# Recognising a sheet and its loops: a minibinder for CheX

The site on the bacterial chemotaxis protein CheX posed a problem of mixed chemistry. Its strands carried aromatic and aliphatic side chains next to glutamates, and its loops placed greasy residues beside aspartates. A binder had to cover the nonpolar surface without stranding the charges.

Target sequence: MKSYKQITDLLQTITNNHLMLQHFAAGPLDQVDIDKLGQTQYPFLYCEILGANIDNGVMSYDLELLVADMIQTDLTDRNQVYSDTLQMLHDVLNQFIQALANTNTTVEDDYKAELPITCTPFTARFDNELTGWSGSLTIEVSNKNNLCIAPFS

Starting binder, 71 residues: SRAIVERVRKLLNHYKDLIDKEATKAQRESLAELKQALKDTIENLPDDEDAHKAVEKDVRIWIILFLAQLN

The predicted pose of the binder on its target:
């Protein structure tokens, strides 16, 4: 896993395989494809890239992953939705971290998720009330072989 | 502090045409409330980096959820 696109493709695959998640979107907040979000089915997973850092040949990506779902208008299911969306976020993070570990055995780059991952609940109401959990995650990438694999001529 | 307000303004300007075309009156009112709440929060925010990061995180999540509800 060497690029941001490969990270988001993995998260898309995890979403497709999860029985409850109905939609995945990713990107920096000023580049989110709003038409794709307007087609959102609930619950959905969103991955925001907050930044990338390069230090001594180590690339890191700062990510925010959130799972959001819709609460019924009478609010009777709020605690159930909080519980379900946290479980979905936990499911995604476990699969993502496990897939990163499996990648390390077969590619030239090492991937490491920084632990622990702090998860924070949220809610917001516009037309409907959306609620869920977000997790802050940093992924470090280093080259196992110390060889430059960038496409130089 | 004011960097947060400026980043939010840039973001909303980026989506201005979409908001003008697609947002309902209720959604526009919610957006105006966010802008005012953000200004009020910034005026009373301690000069503490962790407090600033927490506010910006909340605002970014709020914007994601707002955009998800646009048509």
């Amino acid at each position: 896993m060497k690029s941001y696109k490969q990270i988001t493709d993995l998260l898309q695959t995890i979403t497709n395989n999860h029985l409850m998640l109905q939609h995945f979107a990713a990107g920096p907040l000023d580049q989110v494809d709003i038409d794709k979000l307007g087609q959102t089915q609930y619950p959905f997973l969103y991955c925001e890239i907050l930044g990338a850092n390069i230090d001594n040949g180590v690339m890191s990506y700062d990510l925010e992953l959130l799972v959001a779902d819709m609460i019924q208008t009478d609010l009777t299911d709020r605690n159930q939705v909080y519980s379900d969306t946290l479980q979905m976020l936990h499911d995604v993070l476990n699969q993502f971290i496990q897939a990163l570990a499996n990648t390390n055995t077969t590619v030239e780059d090492d991937y490491k998720a920084e632990l622990p991952i702090t998860c924070t609940p949220f809610t917001a109401r516009f037309d409907n009330e959306l609620t869920g959990w977000s997790g802050s995650l940093t992924i470090e990438v280093s080259n196992k072989n110390n060889l430059c694999i960038a496409p130089f001529s | 502090s004011r960097a947060i307000v400026e980043r939010v303004r840039k973001l909303l300007n980026h989506y201005k045409d979409l908001i003008d075309k697609e947002a309902t009156k209720a959604q526009r009112e919610s957006l105006a409330e966010l802008k005012q709440a953000l200004k009020d929060t910034i005026e009373n925010l301690p000069d503490d980096e962790d407090a600033h990061k927490a506010v910006e995180k909340d605002v970014r999540i709020w914007i994601i959820l707002f955009l998800a509800q646009l048509n």

The starting binder laid helix 3 across the strands, with helix 1 against the target loop around L29 and helix 2 near the target's F126. All structures were computed, and every statement about binding is a prediction drawn from a modelled interface, with nothing measured. In each round, a script made replacements in the running best.

## Helix 3 and the aromatic surface

In round 1, with I to Y at position 64, the binder was predicted to hold the target more firmly. The isoleucine, in helix 3, had touched the target's L29, Y46 and L66. Tyrosine gave up L66 but reached V32, L37 and F44, while the binder's Q69 lost a hydrogen bond. The longer side chain plausibly bridged loop and sheet better, although the contacts did not show which of its features mattered. This variant became the running best.

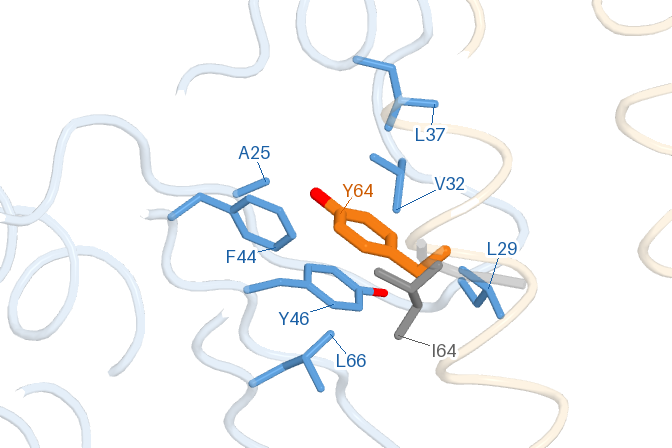
I to Y at position 64 near target L29, V32, L37, F44 and Y46, with the old side chain gray, the new one orange and target residues blue. Dashes in these pictures mark polar contacts in a single prediction; the text goes by what most predictions agree on, which may be fewer bonds.

Round 2 combined L to I at position 11, F to I at position 66 and Q to S at position 69, and the model suggested far lower affinity. No reliable pose emerged. The binder's L11 had rested on target L29 and D30, its F66 on F126, and its Q69 on F126 and L130. Shorter side chains may have uncovered F126, but no single replacement could be blamed.

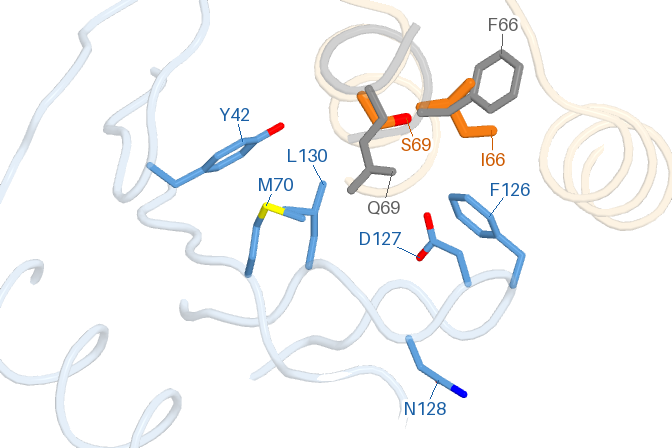
Q to S at position 69 and F to I at position 66, near target Y42, F126 and L130.

When round 3 applied L to I at position 65, A to D at position 68 and N to D at position 71, predicted binding fell steeply. The model could not place this variant with confidence. The binder's L65 had nestled among target F44, F122, F126 and L130, with A68 against T40 and N71 grazing G38. Altered branching or new carboxylates beside that oily cluster could each have been costly.

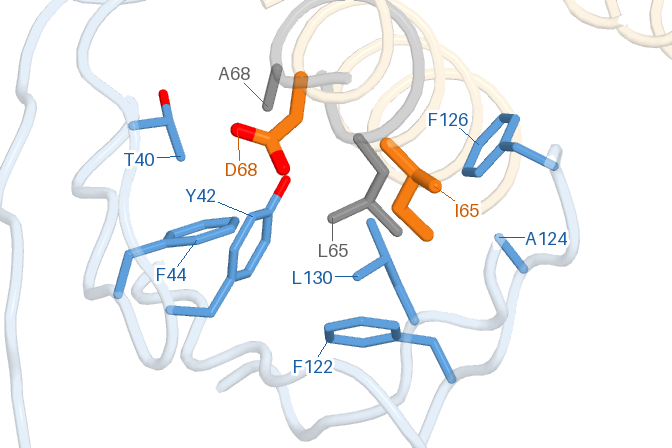
L to I at position 65 and A to D at position 68, laid onto the earlier pose near target T40, F44, F122 and F126.

Round 4 brought I to L at position 61, A to V at position 68 and Q to E at position 69, and the computed outcome was a decline. The binder adopted a different pose. Position 61 left the target's L66 and F122 for M20, position 68 left T40 for Q87, and E69 found no steady partner. Together, these modest replacements apparently spoiled the original fit, and the running best remained that of round 1.

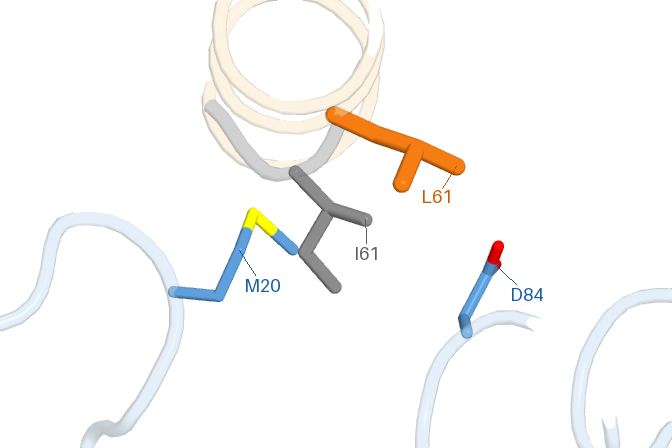
I to L at position 61 near target M20 and D84, with the old binder laid onto the new pose.

## The polar rim and the flanking helices

For round 5, with R to K at position 9, L to S at position 45 and K to R at position 57, the predicted verdict was much improved binding. Positions 9 and 45 had no steady target contact before or after. In helix 3, R57 kept the lysine's salt bridge to target E64 but lost its hydrogen bonds to T120 and S136. Elsewhere, the binder's T24 met target D127, and its A26 and Q27 met F126. Better seating of helix 2 may have explained the gain, though no replacement was isolated. All three were carried forward.

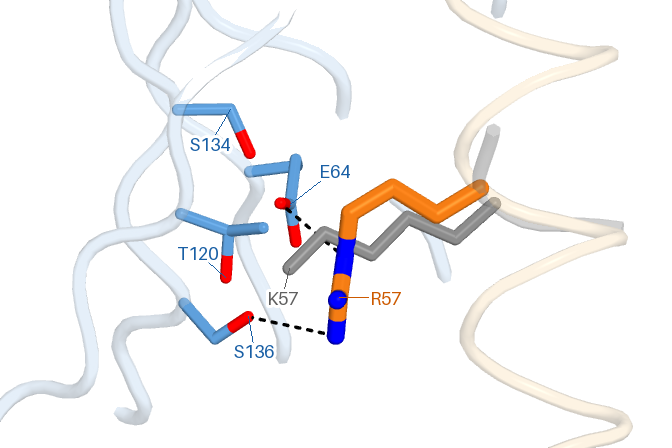
K to R at position 57 near target E64, T120, S134 and S136.

For the round 6 variant, A to L at position 3, predicted binding strength shrank sharply. The alanine, early in helix 1, had made no steady contact with the target, yet the variant had no dependable pose. The contacts did not explain this, although extra bulk might have disturbed the binder's own fold.

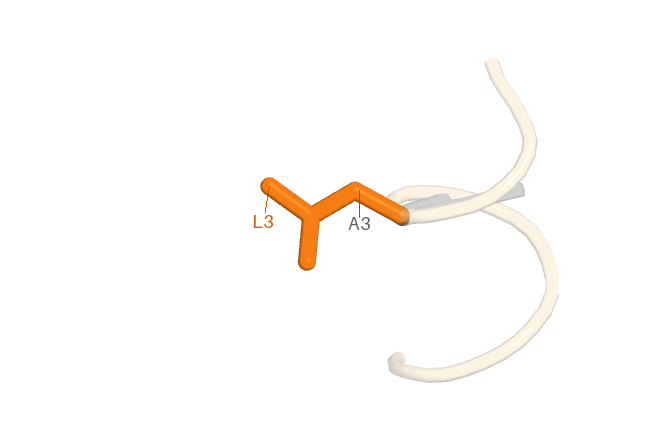
A to L at position 3, laid onto the earlier pose, with no target residue close enough to draw.

In round 7, with H to N at position 14, L to K at position 65 and F to R at position 66, the binder was expected to grip far less firmly. Its placement became uncertain. The binder's H14 had hydrogen-bonded to the backbone of target D30, while its L65 and F66 had both covered F126. Burying charges against that nonpolar patch was a likely penalty, but it could not be separated from the loss of histidine.

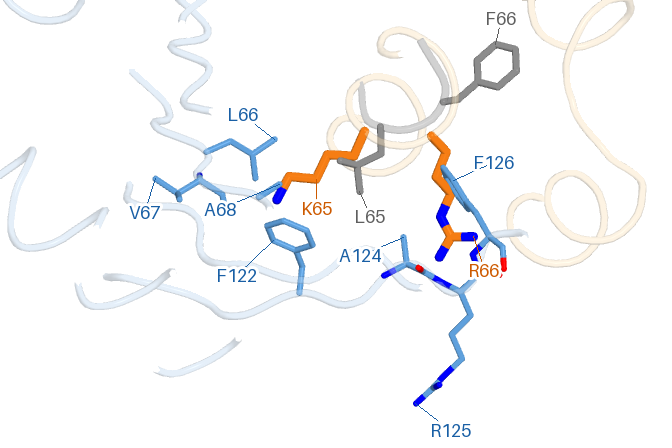
L to K at position 65 and F to R at position 66, laid onto the earlier pose near target F122, A124 and F126.

The model suggested that round 8, Q to R at position 27, left affinity lower than before. This helix 2 residue traded contact with target F126 for a salt bridge to D127. The binder's A26 and F66 also came off F126, and its Q69 lost a hydrogen bond to target Y42. Despite new contacts at binder positions 64 and 68, an exposed ion pair seemed poor compensation for uncovering the ring.

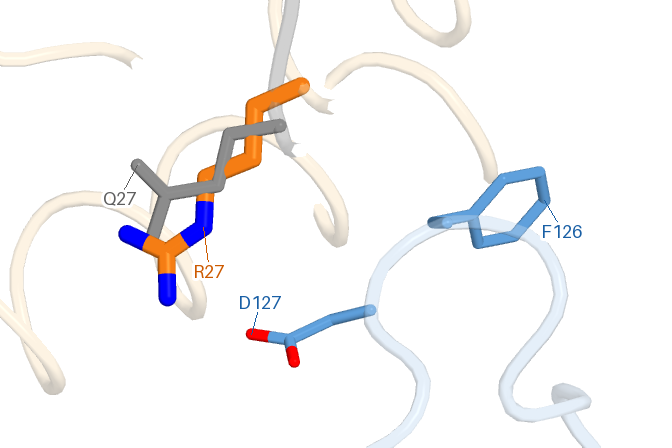
Q to R at position 27 near target F126 and D127.

When round 9 applied L to V at position 11, predicted binding went down. From helix 1, leucine had spanned the target's L29 and D30, whereas valine reached only L29. Being one carbon shorter, it probably fitted the loop less closely. The round 5 design stayed the running best.

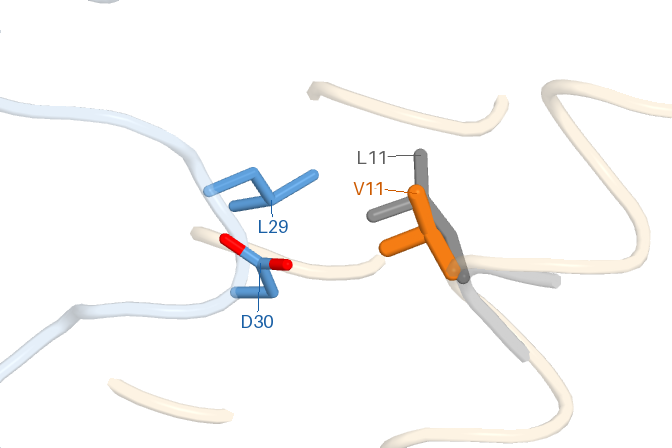
L to V at position 11 near target L29 and D30.

## Charge along helix 3

Round 10 replaced R with I at position 60, and the computed outcome was a large decline. Arginine had lain against target L29, E48 and L50 and formed a salt bridge with E48. Isoleucine still touched L29 and E48 but could not pair with the carboxylate, which was presumably left shielded from water without a countercharge. The binder's Y64 and L67 also lost target V32, and its L65 lost F122.

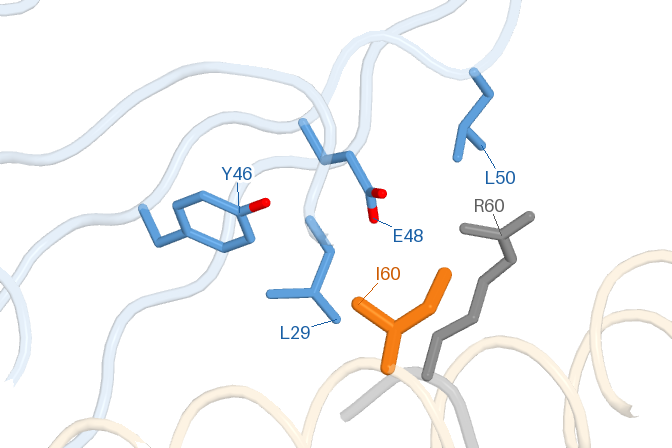
R to I at position 60 near target L29, E48 and L50.

For round 11, K to E at position 53, the predicted verdict was improved binding. Neither side chain made steady contact with the target. The binder's Y15 gained a hydrogen bond to the backbone of target V32, while its Y64 lost touch with L37. The effect was presumably indirect, perhaps because a glutamate one turn before the binder's R57 steadied helix 3. This variant became the running best.

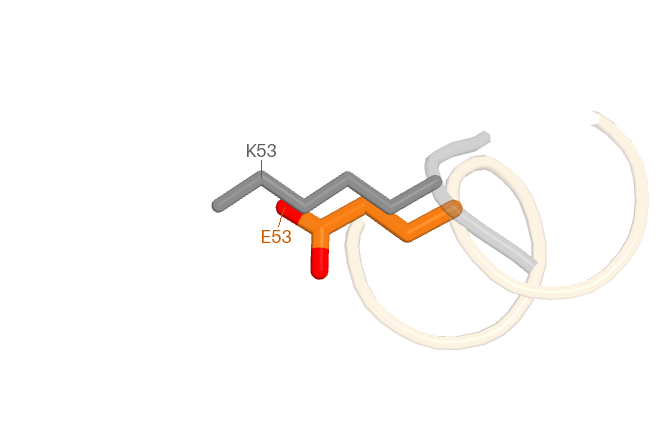
K to E at position 53, with no target residue close enough to draw.

For the round 12 variant, L to E at position 67, predicted binding strength dropped greatly. Leucine had covered the target's V32 and I34, and glutamate kept only V32. The binder's L11 and Y15 also withdrew from target D30, and Y15 lost its hydrogen bond to V32. A carboxylate, costly to strip of water, appeared ill suited to this greasy stretch of loop.

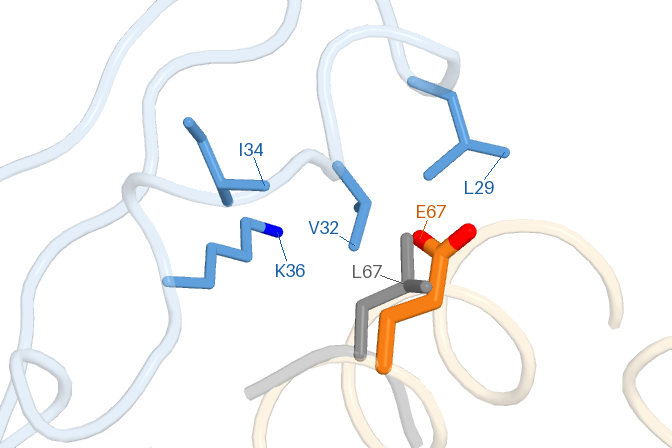
L to E at position 67 near target L29, V32, I34 and K36.

## Where the loops meet the sheet

In round 13, with T to S at position 24, Y to I at position 64 and A to V at position 68, the binder was predicted to hold the target much less firmly. In the binder's loop, S24 only brushed target D127, to which threonine had hydrogen-bonded. I64 kept target L29 and Y46 but lost V32 and F44. V68 added L37, Y42 and F44 to the alanine's contact with T40, evidently without making up the deficit. The result agreed with round 1 in favoring tyrosine, though the other replacements may have contributed.

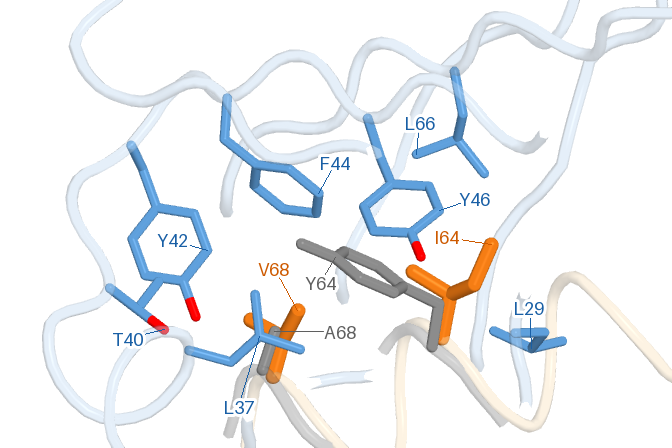
Y to I at position 64 and A to V at position 68, near target L29, L37, T40, F44 and Y46.

The model suggested that round 14, R to Y at position 60, left affinity far lower. Tyrosine preserved contact with target L29 but gave up the salt bridge to E48, and the binder's Y15 and N71 lost hydrogen bonds to the target backbone. Since an aliphatic and an aromatic replacement had both fared badly here, the positive charge was probably what mattered.

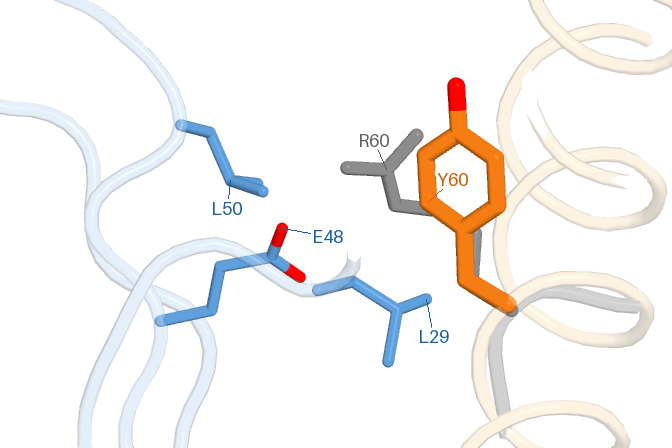
R to Y at position 60 near target L29, E48 and L50.

When round 15 applied Q to R at position 69, predicted binding went down. Glutamine had hydrogen-bonded to target Y42 and touched F126 and L130. Arginine kept L130 and turned toward target M70, N128 and E129, hydrogen-bonding to the N128 backbone and forming a salt bridge with E129. Meanwhile, the binder's T24 lost target D127 and its Y15 lost the bond to V32. As in round 8, a new ion pair seemed not to repay what it displaced.

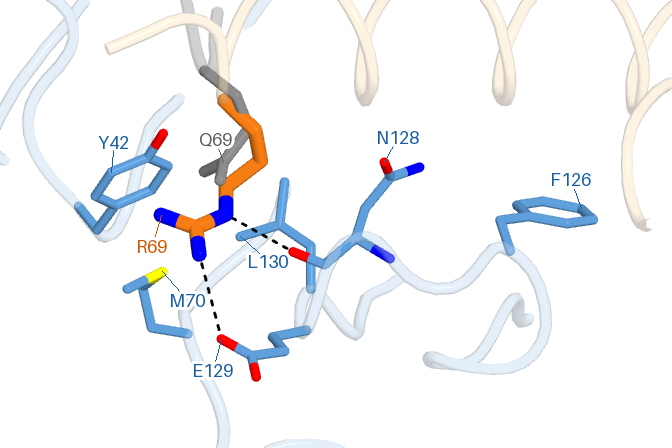
Q to R at position 69 near target Y42, F126, N128, E129 and L130.

Round 16 replaced Y with F at position 64, and the computed outcome was a large decline. Phenylalanine kept the tyrosine's contacts with target L29, V32, F44 and Y46 and added A25 and L37, so the contacts did not explain the loss. The missing hydroxyl evidently mattered to the model, although no hydrogen bond from it to the target had been seen.

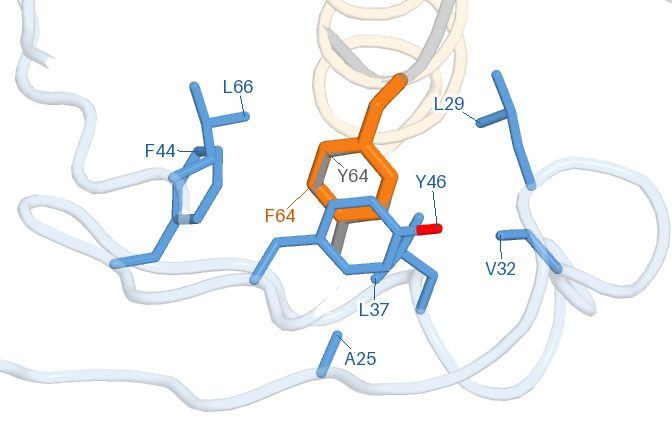
Y to F at position 64 near target A25, L29, V32, L37, F44 and Y46.

## The whole interface

The best design overall came from round 11. It carried K9, S45, E53, R57 and Y64, had a confidently modelled interface, and was predicted to bind far better than the starting binder.

Final binder: SRAIVERVKKLLNHYKDLIDKEATKAQRESLAELKQALKDTIENSPDDEDAHEAVERDVRIWIYLFLAQLN

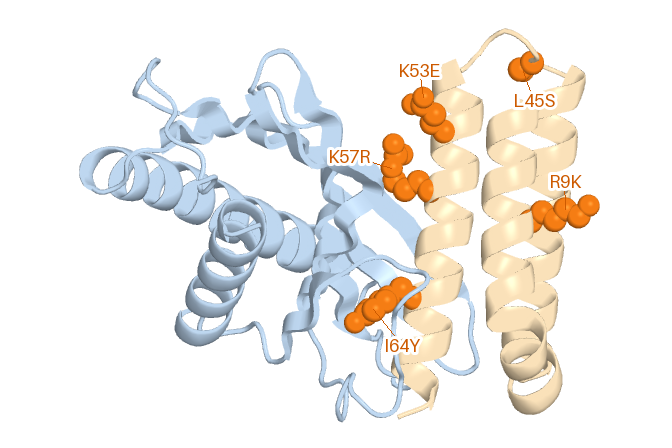
The final complex, with the target pale blue, the binder pale orange and side chains that differ from the start as orange spheres.

The predictions favored a nonpolar core on helix 3. The binder's I61 and L65 covered the target's sheet around F122, its L67 covered V32 and I34, and position 64 preferred tyrosine to both isoleucine and phenylalanine. Target F126 was ringed by the binder's A26, Q27, S30, W62, L65, F66 and Q69, although several of these were never tested alone.

Around that core, the predictions favored arginine at position 60 for target E48, with the binder's R57 pairing with target E64. Helix 1 held the target loop through a full-length leucine at position 11 and backbone hydrogen bonds from H14 and Y15. Away from the contact surface, glutamate was preferred to lysine at position 53, and alanine to leucine at position 3. The changes to avoid, on these predictions, were placing charge against the greasy patches, removing the countercharge for target E48, and adding salt bridges at the rim at the expense of existing packing and hydrogen bonds.